Replacements in a nanobody against a DUF6894 domain-containing protein

The target was a DUF6894 domain-containing protein from Rhizobiaceae.

Target sequence: MPQRYFFHIRKHNHLQLDPEGVELPSHTAALEEAVEAARELLAVKVRNGEVVNGDQFEITDEKGQIIHVLPFRSVLRLKD

Starting nanobody, numbered sequentially along the chain: QVQLVESGGGLVQAGDSLRLSCAASGLTTSRGRLGWFRQAPGREREFVASINLKYGDTYGTDSVKGRFAISRDNAKNTMYLQMNSLKPEDTAVYYCAATERFIDYPNYDYWGQGTQVTVSS

Here is the predicted structure of the unmutated complex.
């Protein structure tokens, strides 16, 4: 069932709000878009030689309920 | 290079309608958003409405709810803002804006030069 999802960015004790949101067909679609967006943001950080810190998406519905928490670094594919 | 060119502004009377156009070129992805902002003299620029390029989803601020409608003609790479029931408080310079990121956060990276809308009582 479509609903509006908000993709806030948590930076330690600071929450950067997403005031627009986007209507998406499901929770799964929202997570898929967040994964892709996190990859895009991390690609910029890697190109610039910046630290990949603990920033994360806090994805909420219109009521402000957290649907997913996605750490940006969790989208990296790293091998031991 | 992303370029945005607004047109359709003008002087109208309260209660009139006006349609703004934004010709958008140079976008390299369908994952972005296009938006309209406005700035009245002595005030900060404010968000009006946006359209998501991938899903076609639209969003509009409460102050224009029910009076303004955003739409897009993909064939012409043109975004529109239909403004109905115009009020003097809608007087502002209207800016087209774009971002190529789907959900980075609300800031827009590219801006047009603006088109003046003046609504007389």
């Amino acid at each position: 069932m479509p609903q509006r999802y908000f993709f806030h960015i948590r930076k330690h004790n600071h929450l950067q709000l997403d005031p627009e949101g986007v209507e998406l067909p499901s929770h799964t679609a929202a997570l898929e878009e967040a994964v892709e967006a996190a990859r895009e943001l991390l690609a910029v950080k890697v190109r610039n030689g910046e630290v990949v810190n603990g920033d994360q998406f806090e994805i909420t519905d219109e009521k402000g309920q957290i649907i997913h928490v996605l750490p940006f670094r969790s989208v990296l594919r790293l091998k031991d | 290079q992303v370029q945005l060119v607004e047109s359709g502004g003008g002087l109208v009377q309260a209660g009139d309608s006006l349609r703004l156009s934004c010709a958008a070129s140079g976008l390299t992805t369908s994952r972005g958003r296009l938006g309209w902002f406005r700035q009245a003299p002595g005030r900060e620029r404010e968000f009006v409405a946006s359209i998501n390029l991938k899903y076609g989803d639209t969003y509009g601020t409460d102050s224009v709810k029910g009076r303004f409608a955003i739409s897009r003609d993909n064939a012409k790479n043109t975004m529109y803002l239909q403004m109905n029931s115009l009020k003097p408080e809608d007087t502002a310079v209207y800016y087209c804006a774009a971002t190529e990121r789907f959900i980075d956060y609300p800031n827009y990276d590219y801006w047009g030069q603006g088109t003046q809308v003046t609504v007389s009582s």

All structures and effects on binding reported here came from computational prediction, not laboratory measurement.

1. With R31Y in CDR1, the predicted result was a loss of binding. Binder R31 had formed salt bridges with target E33 and E40 and rested against E36, whereas tyrosine found no lasting contact. This acidic helical surface apparently suited a long, positive side chain. The starting design remained the incumbent.

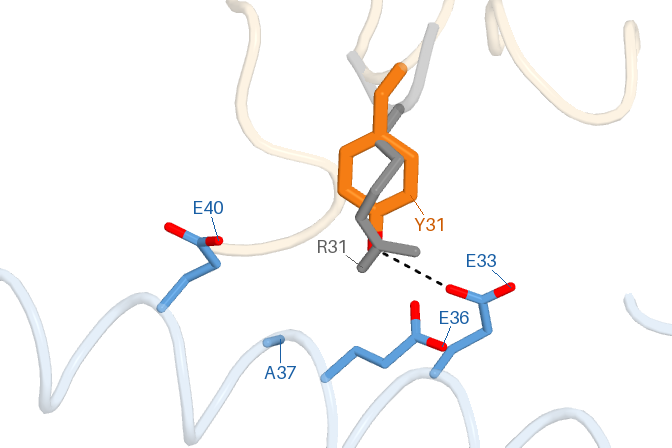
Binder R31Y, with the old side chain in gray, the new one in orange and target E33, E36, A37 and E40 in blue. Dashes in these pictures mark polar contacts in a single prediction; the text goes by what most predictions agree on, which may be fewer bonds.

2. Grafting R33Q onto the incumbent's CDR1 greatly loosened its predicted grip. Binder R33 had formed a salt bridge with target loop residue E20. The mutant could not be placed reliably on the target, so the lost charge pairing was only a likely cause.

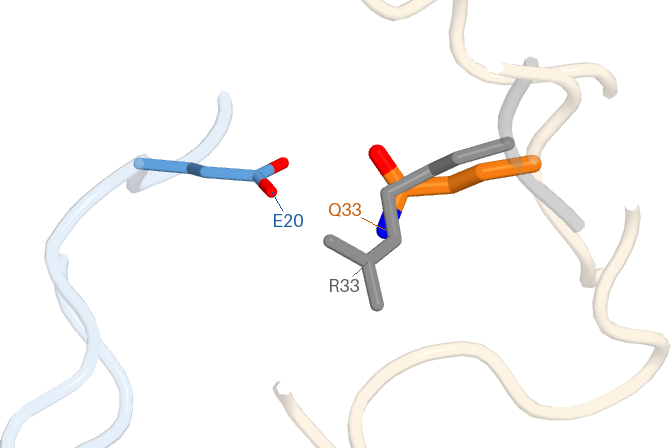
Binder R33Q beside target E20.

3. The model said Y105G in CDR3 strengthened the interface. Tyrosine had leaned on target Q16, while glycine only grazed the stretch from Q16 to E20. Binder D104 gained a backbone hydrogen bond to target Q16 and binder R31 settled against target E40, although binder D57 lost its hydrogen bond to the target E23 backbone. Removing the ring may have let CDR3 sit more closely. This mutant became the incumbent.

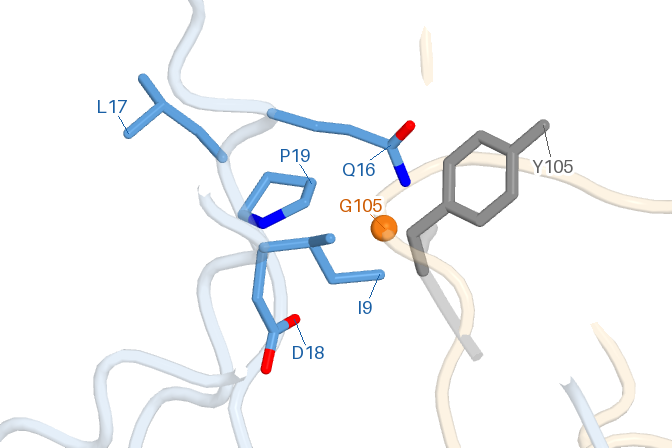
Binder Y105G with target I9, Q16, L17, D18 and P19.

4. Our model suggested that D57Q in CDR2 hindered recognition of the target. Glutamine removed a negative charge near target E23 and hydrogen-bonded to that residue's backbone, but gave up the salt bridge to target R4 and contact with V22. Binder R31 and Y55 also lost packing against the target helix. In this background, the losses seemed to outweigh the relief of repulsion.

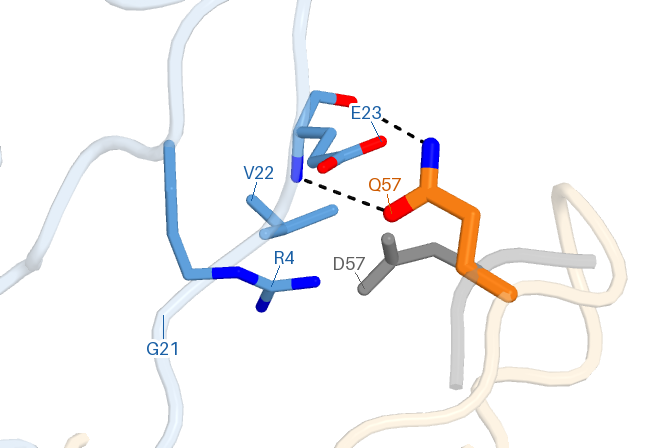
Binder D57Q with target R4, G21, V22 and E23.

5. For F102L in CDR3, predicted affinity declined from the incumbent's. Leucine touched target V22 and E33 just as phenylalanine had, so its own contacts did not explain the result. Elsewhere, gains such as binder I103 meeting target E33 came with losses, including binder R31's packing against target E36 and E40.

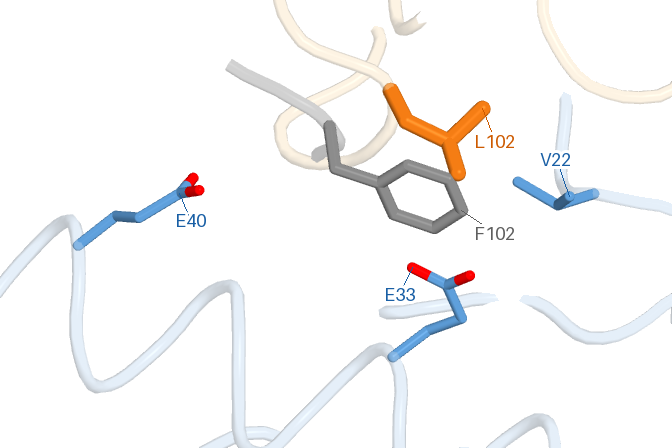
Binder F102L with target V22, E33 and E40.

6. When the binder took on K54H in CDR2, the computed result was weaker binding. Lysine had formed a salt bridge with target E33, but histidine, shorter and mostly uncharged, held no consistent contact. Binder R31 also lost its salt bridge to target E40. Both losses pointed to the value of positive charge facing this helix.

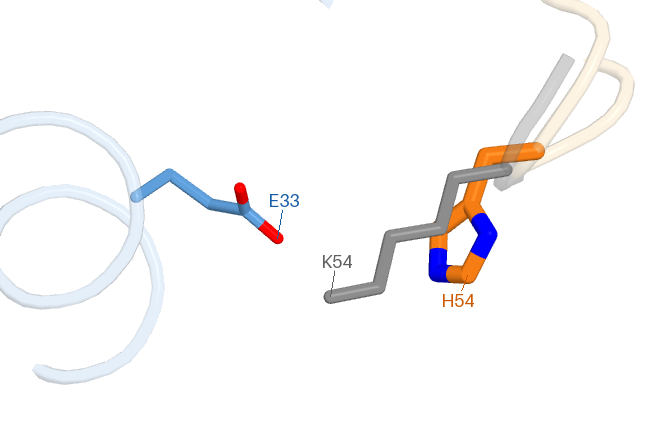
Binder K54H beside target E33.

7. Grafting L53R in CDR2 with I103L and P106G in CDR3 onto the incumbent sharply loosened its modelled grip. Neither residue at binder position 53 engaged the target steadily. L103 kept target F7 but exchanged F57 for E33 and A37, and G106 gave up proline's packing against target Q16 and P19. Binder Y59 and D104 lost hydrogen bonds as well. No single replacement could be blamed.

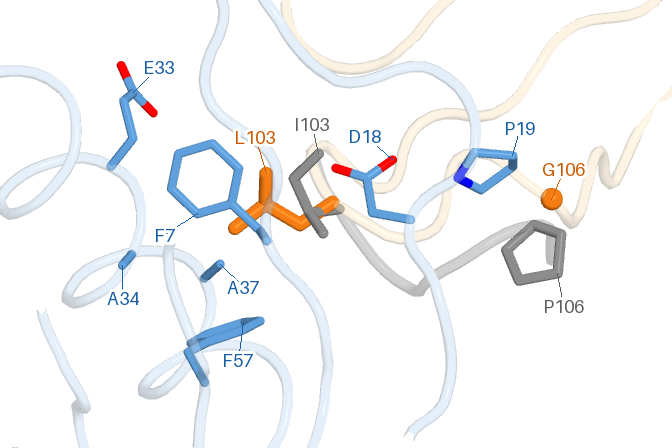
Binder I103L and P106G with target F7, D18, P19, E33, A34, A37 and F57.

8. The model said R101F in CDR3 greatly weakened the interface. Arginine had only brushed target E40 and L41, and phenylalanine lay against E40. Meanwhile, binder R31 lost its packing there, and binder D104 lost its hydrogen bonding to target Q16. The ring may have gained too little nonpolar contact to repay that disturbance.

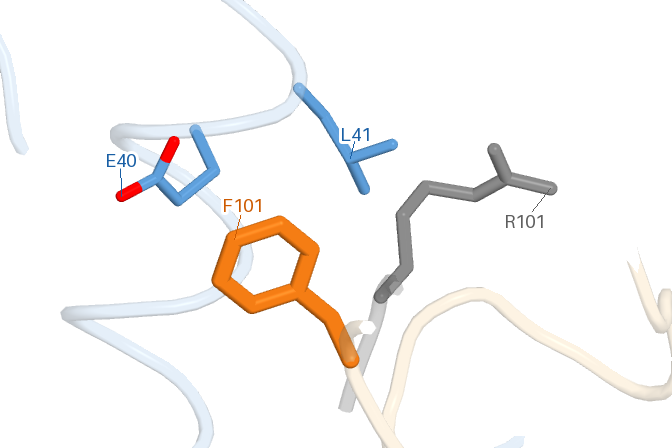
Binder R101F with target E40 and L41.

9. Our model suggested that D57Q, R101F and F102L together enhanced recognition, although each alone had harmed the same incumbent. Binder F101 now reached target L41 and V44 as well as E40, while L102 kept target V22 and released E33. Binder Q57 again traded the target R4 salt bridge for a hydrogen bond to the E23 backbone. A smaller neighbour may have let F101 reach the helix's hydrophobic residues, but that pairing was not tested separately. All three replacements entered the incumbent.

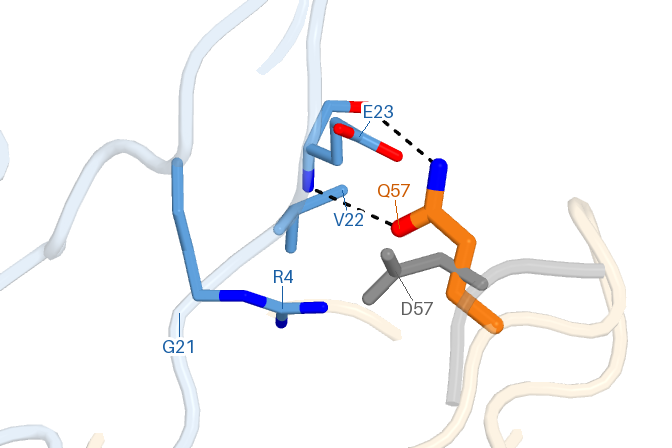
Binder D57Q with target R4, G21, V22 and E23.

10. For S50T in CDR2 with P106S and N107G in CDR3, expected affinity fell far below the incumbent's. Binder S50 had hydrogen-bonded to target E20, P106 had rested against target Q16 and P19, and N107 had hydrogen-bonded to target Q16. The mutant had no dependable bound arrangement, and the separate effects could not be resolved.

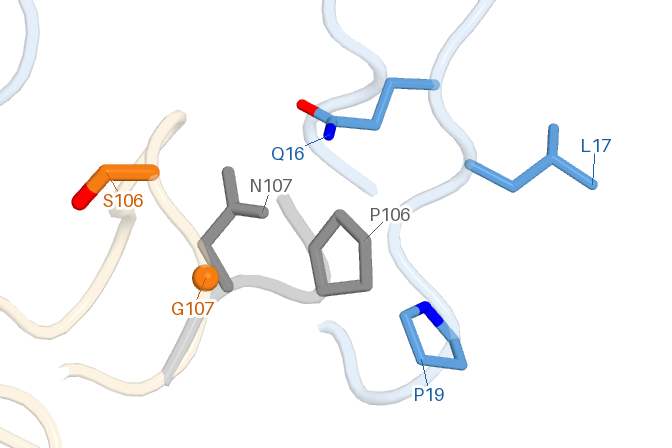
Binder P106S and N107G, laid onto the earlier design's pose, with target Q16, L17 and P19.

11. When the binder took on P106G alone, the predicted result was improved binding. Proline's packing against target Q16 and P19 gave way to faint contact with D18, P19 and E20, but neighbouring binder G105 gained a backbone hydrogen bond to target Q16. Consecutive glycines plausibly allowed a backbone shape that proline had prevented. This mutant became the incumbent.

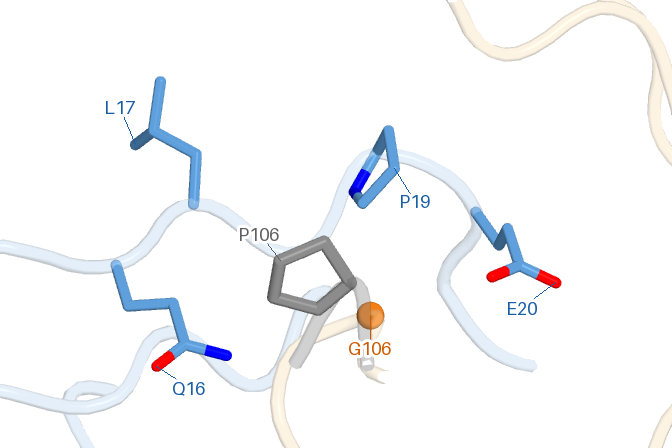
Binder P106G with target Q16, L17, P19 and E20.

12. Grafting R33H onto the incumbent's CDR1 severely loosened its computed grip. Arginine had lain against target E20 and formed a salt bridge with it, whereas histidine scarcely reached it. Together with R33Q, this suggested that the site needed arginine's length and positive charge.

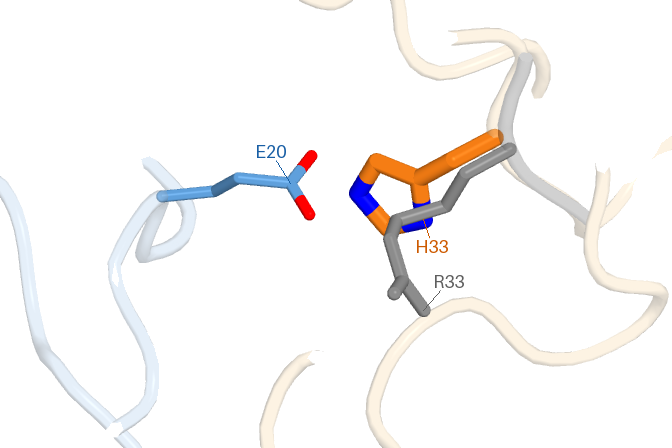
Binder R33H beside target E20.

13. The model said Q57Y in CDR2 weakened the interface. Tyrosine contacted target P2, E23 and L24 but lacked glutamine's hydrogen bond to the E23 backbone, which binder N52 now engaged. Binder Y55 lost its packing against target V22 and E33 and met P25 instead. The bulky ring may have shifted CDR2 from a better fit.

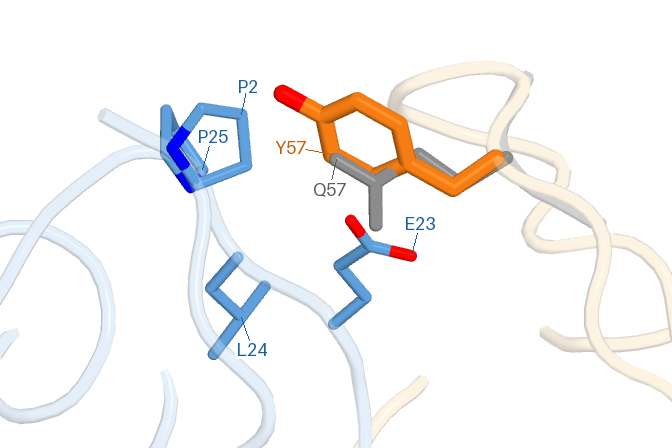
Binder Q57Y, with the old binder laid onto the new pose, beside target P2, E23, L24 and P25.

14. Our model suggested that I103L in CDR3 left recognition about the same. Leucine retained target F7, E33, A37 and F57 but lost V22, and binder Y59 gained a hydrogen bond to the target P19 backbone. This largely hydrophobic patch seemed to accept either isomer. The incumbent kept I103.

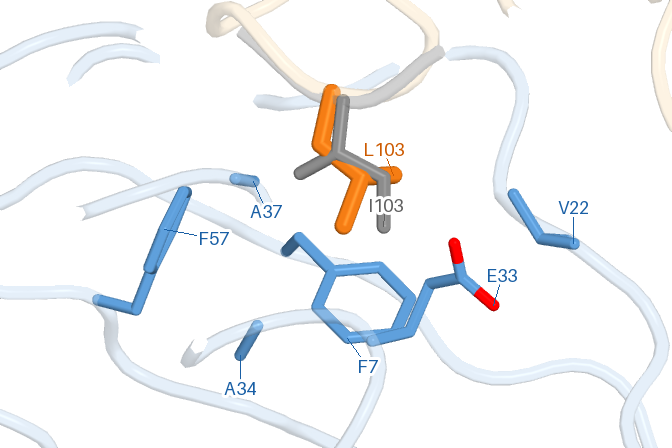
Binder I103L with target F7, V22, E33, A34, A37 and F57.

15. For K54L in CDR2 with F101Y and G106I in CDR3, predicted affinity dropped steeply, and no trustworthy placement emerged. Leucine could not reproduce binder K54's salt bridge to target E33. Tyrosine added a hydroxyl to a ring that had met target E40, L41 and V44, and isoleucine added bulk where glycine had skimmed the target loop. Any of these could have contributed.

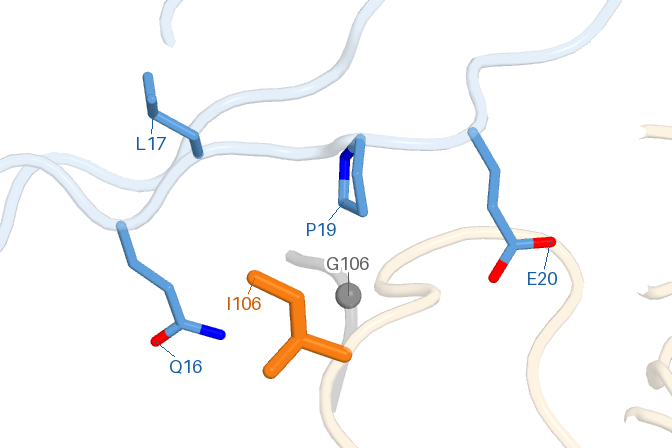
Binder G106I with target Q16, L17, P19 and E20.

16. With N107Q in CDR3, the modelled result was essentially no change in binding. Asparagine's hydrogen bond to target Q16 became a packing contact, while binder Y59 gained a hydrogen bond to the target P19 backbone, perhaps in compensation. The incumbent kept N107.

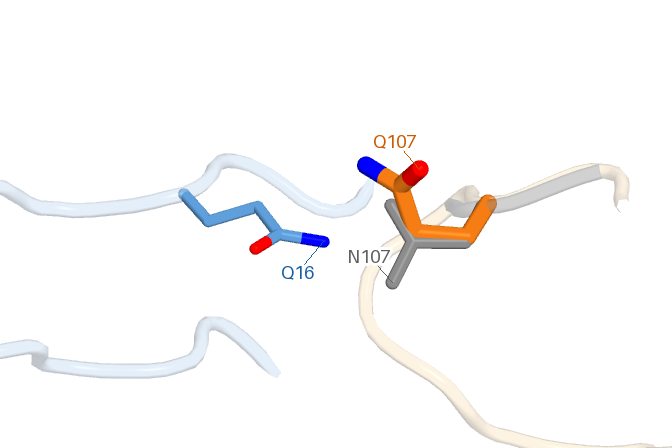
Binder N107Q beside target Q16.

The best design overall was mutant 11, carrying D57Q, R101F, F102L, Y105G and P106G. It was predicted to bind far better than the starting nanobody, and its interface was modelled with confidence.

Final sequence: QVQLVESGGGLVQAGDSLRLSCAASGLTTSRGRLGWFRQAPGREREFVASINLKYGQTYGTDSVKGRFAISRDNAKNTMYLQMNSLKPEDTAVYYCAATEFLIDGGNYDYWGQGTQVTVSS

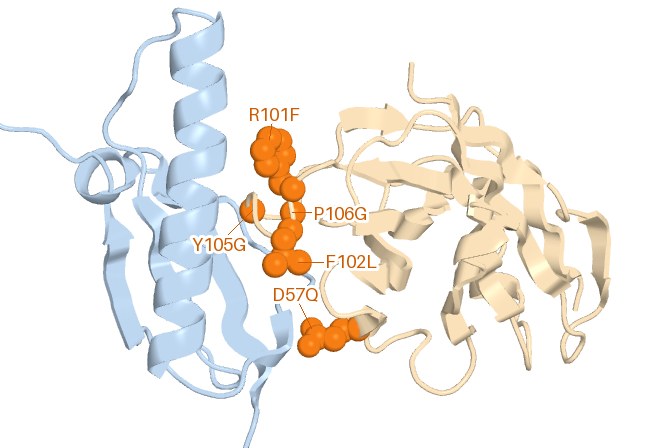
The whole final complex, with the target in pale blue, the binder in pale orange and side chains that differ from the start as orange spheres.

The predictions favored a binder that met the target's acidic residues with long, positive side chains. Binder R33 paired with target E20, which was also held by hydrogen bonds from binder S50 and Y108 and by the rings of F47 and Y59. Binder K54 paired with target E33, supported by binder Y55. Arginine was also preferred to tyrosine at binder position 31 in the starting design, though it was not among the final contacts.

On the target's nonpolar surfaces, the predictions favored isoleucine or leucine at binder position 103, against target F7, A37 and F57. They also favored binder F101 against target L41 and V44, L102 against target V22, and Q57 at the target E23 backbone, replacements that helped as a set but hurt singly. Beside target Q16 and the loop after it, they favored glycine at binder positions 105 and 106, with either asparagine or glutamine at 107.

The changes to avoid, by these predictions, were removing the positive charge at binder position 33 or 54, placing tyrosine at 57 and, less certainly, putting a bulky side chain at 106.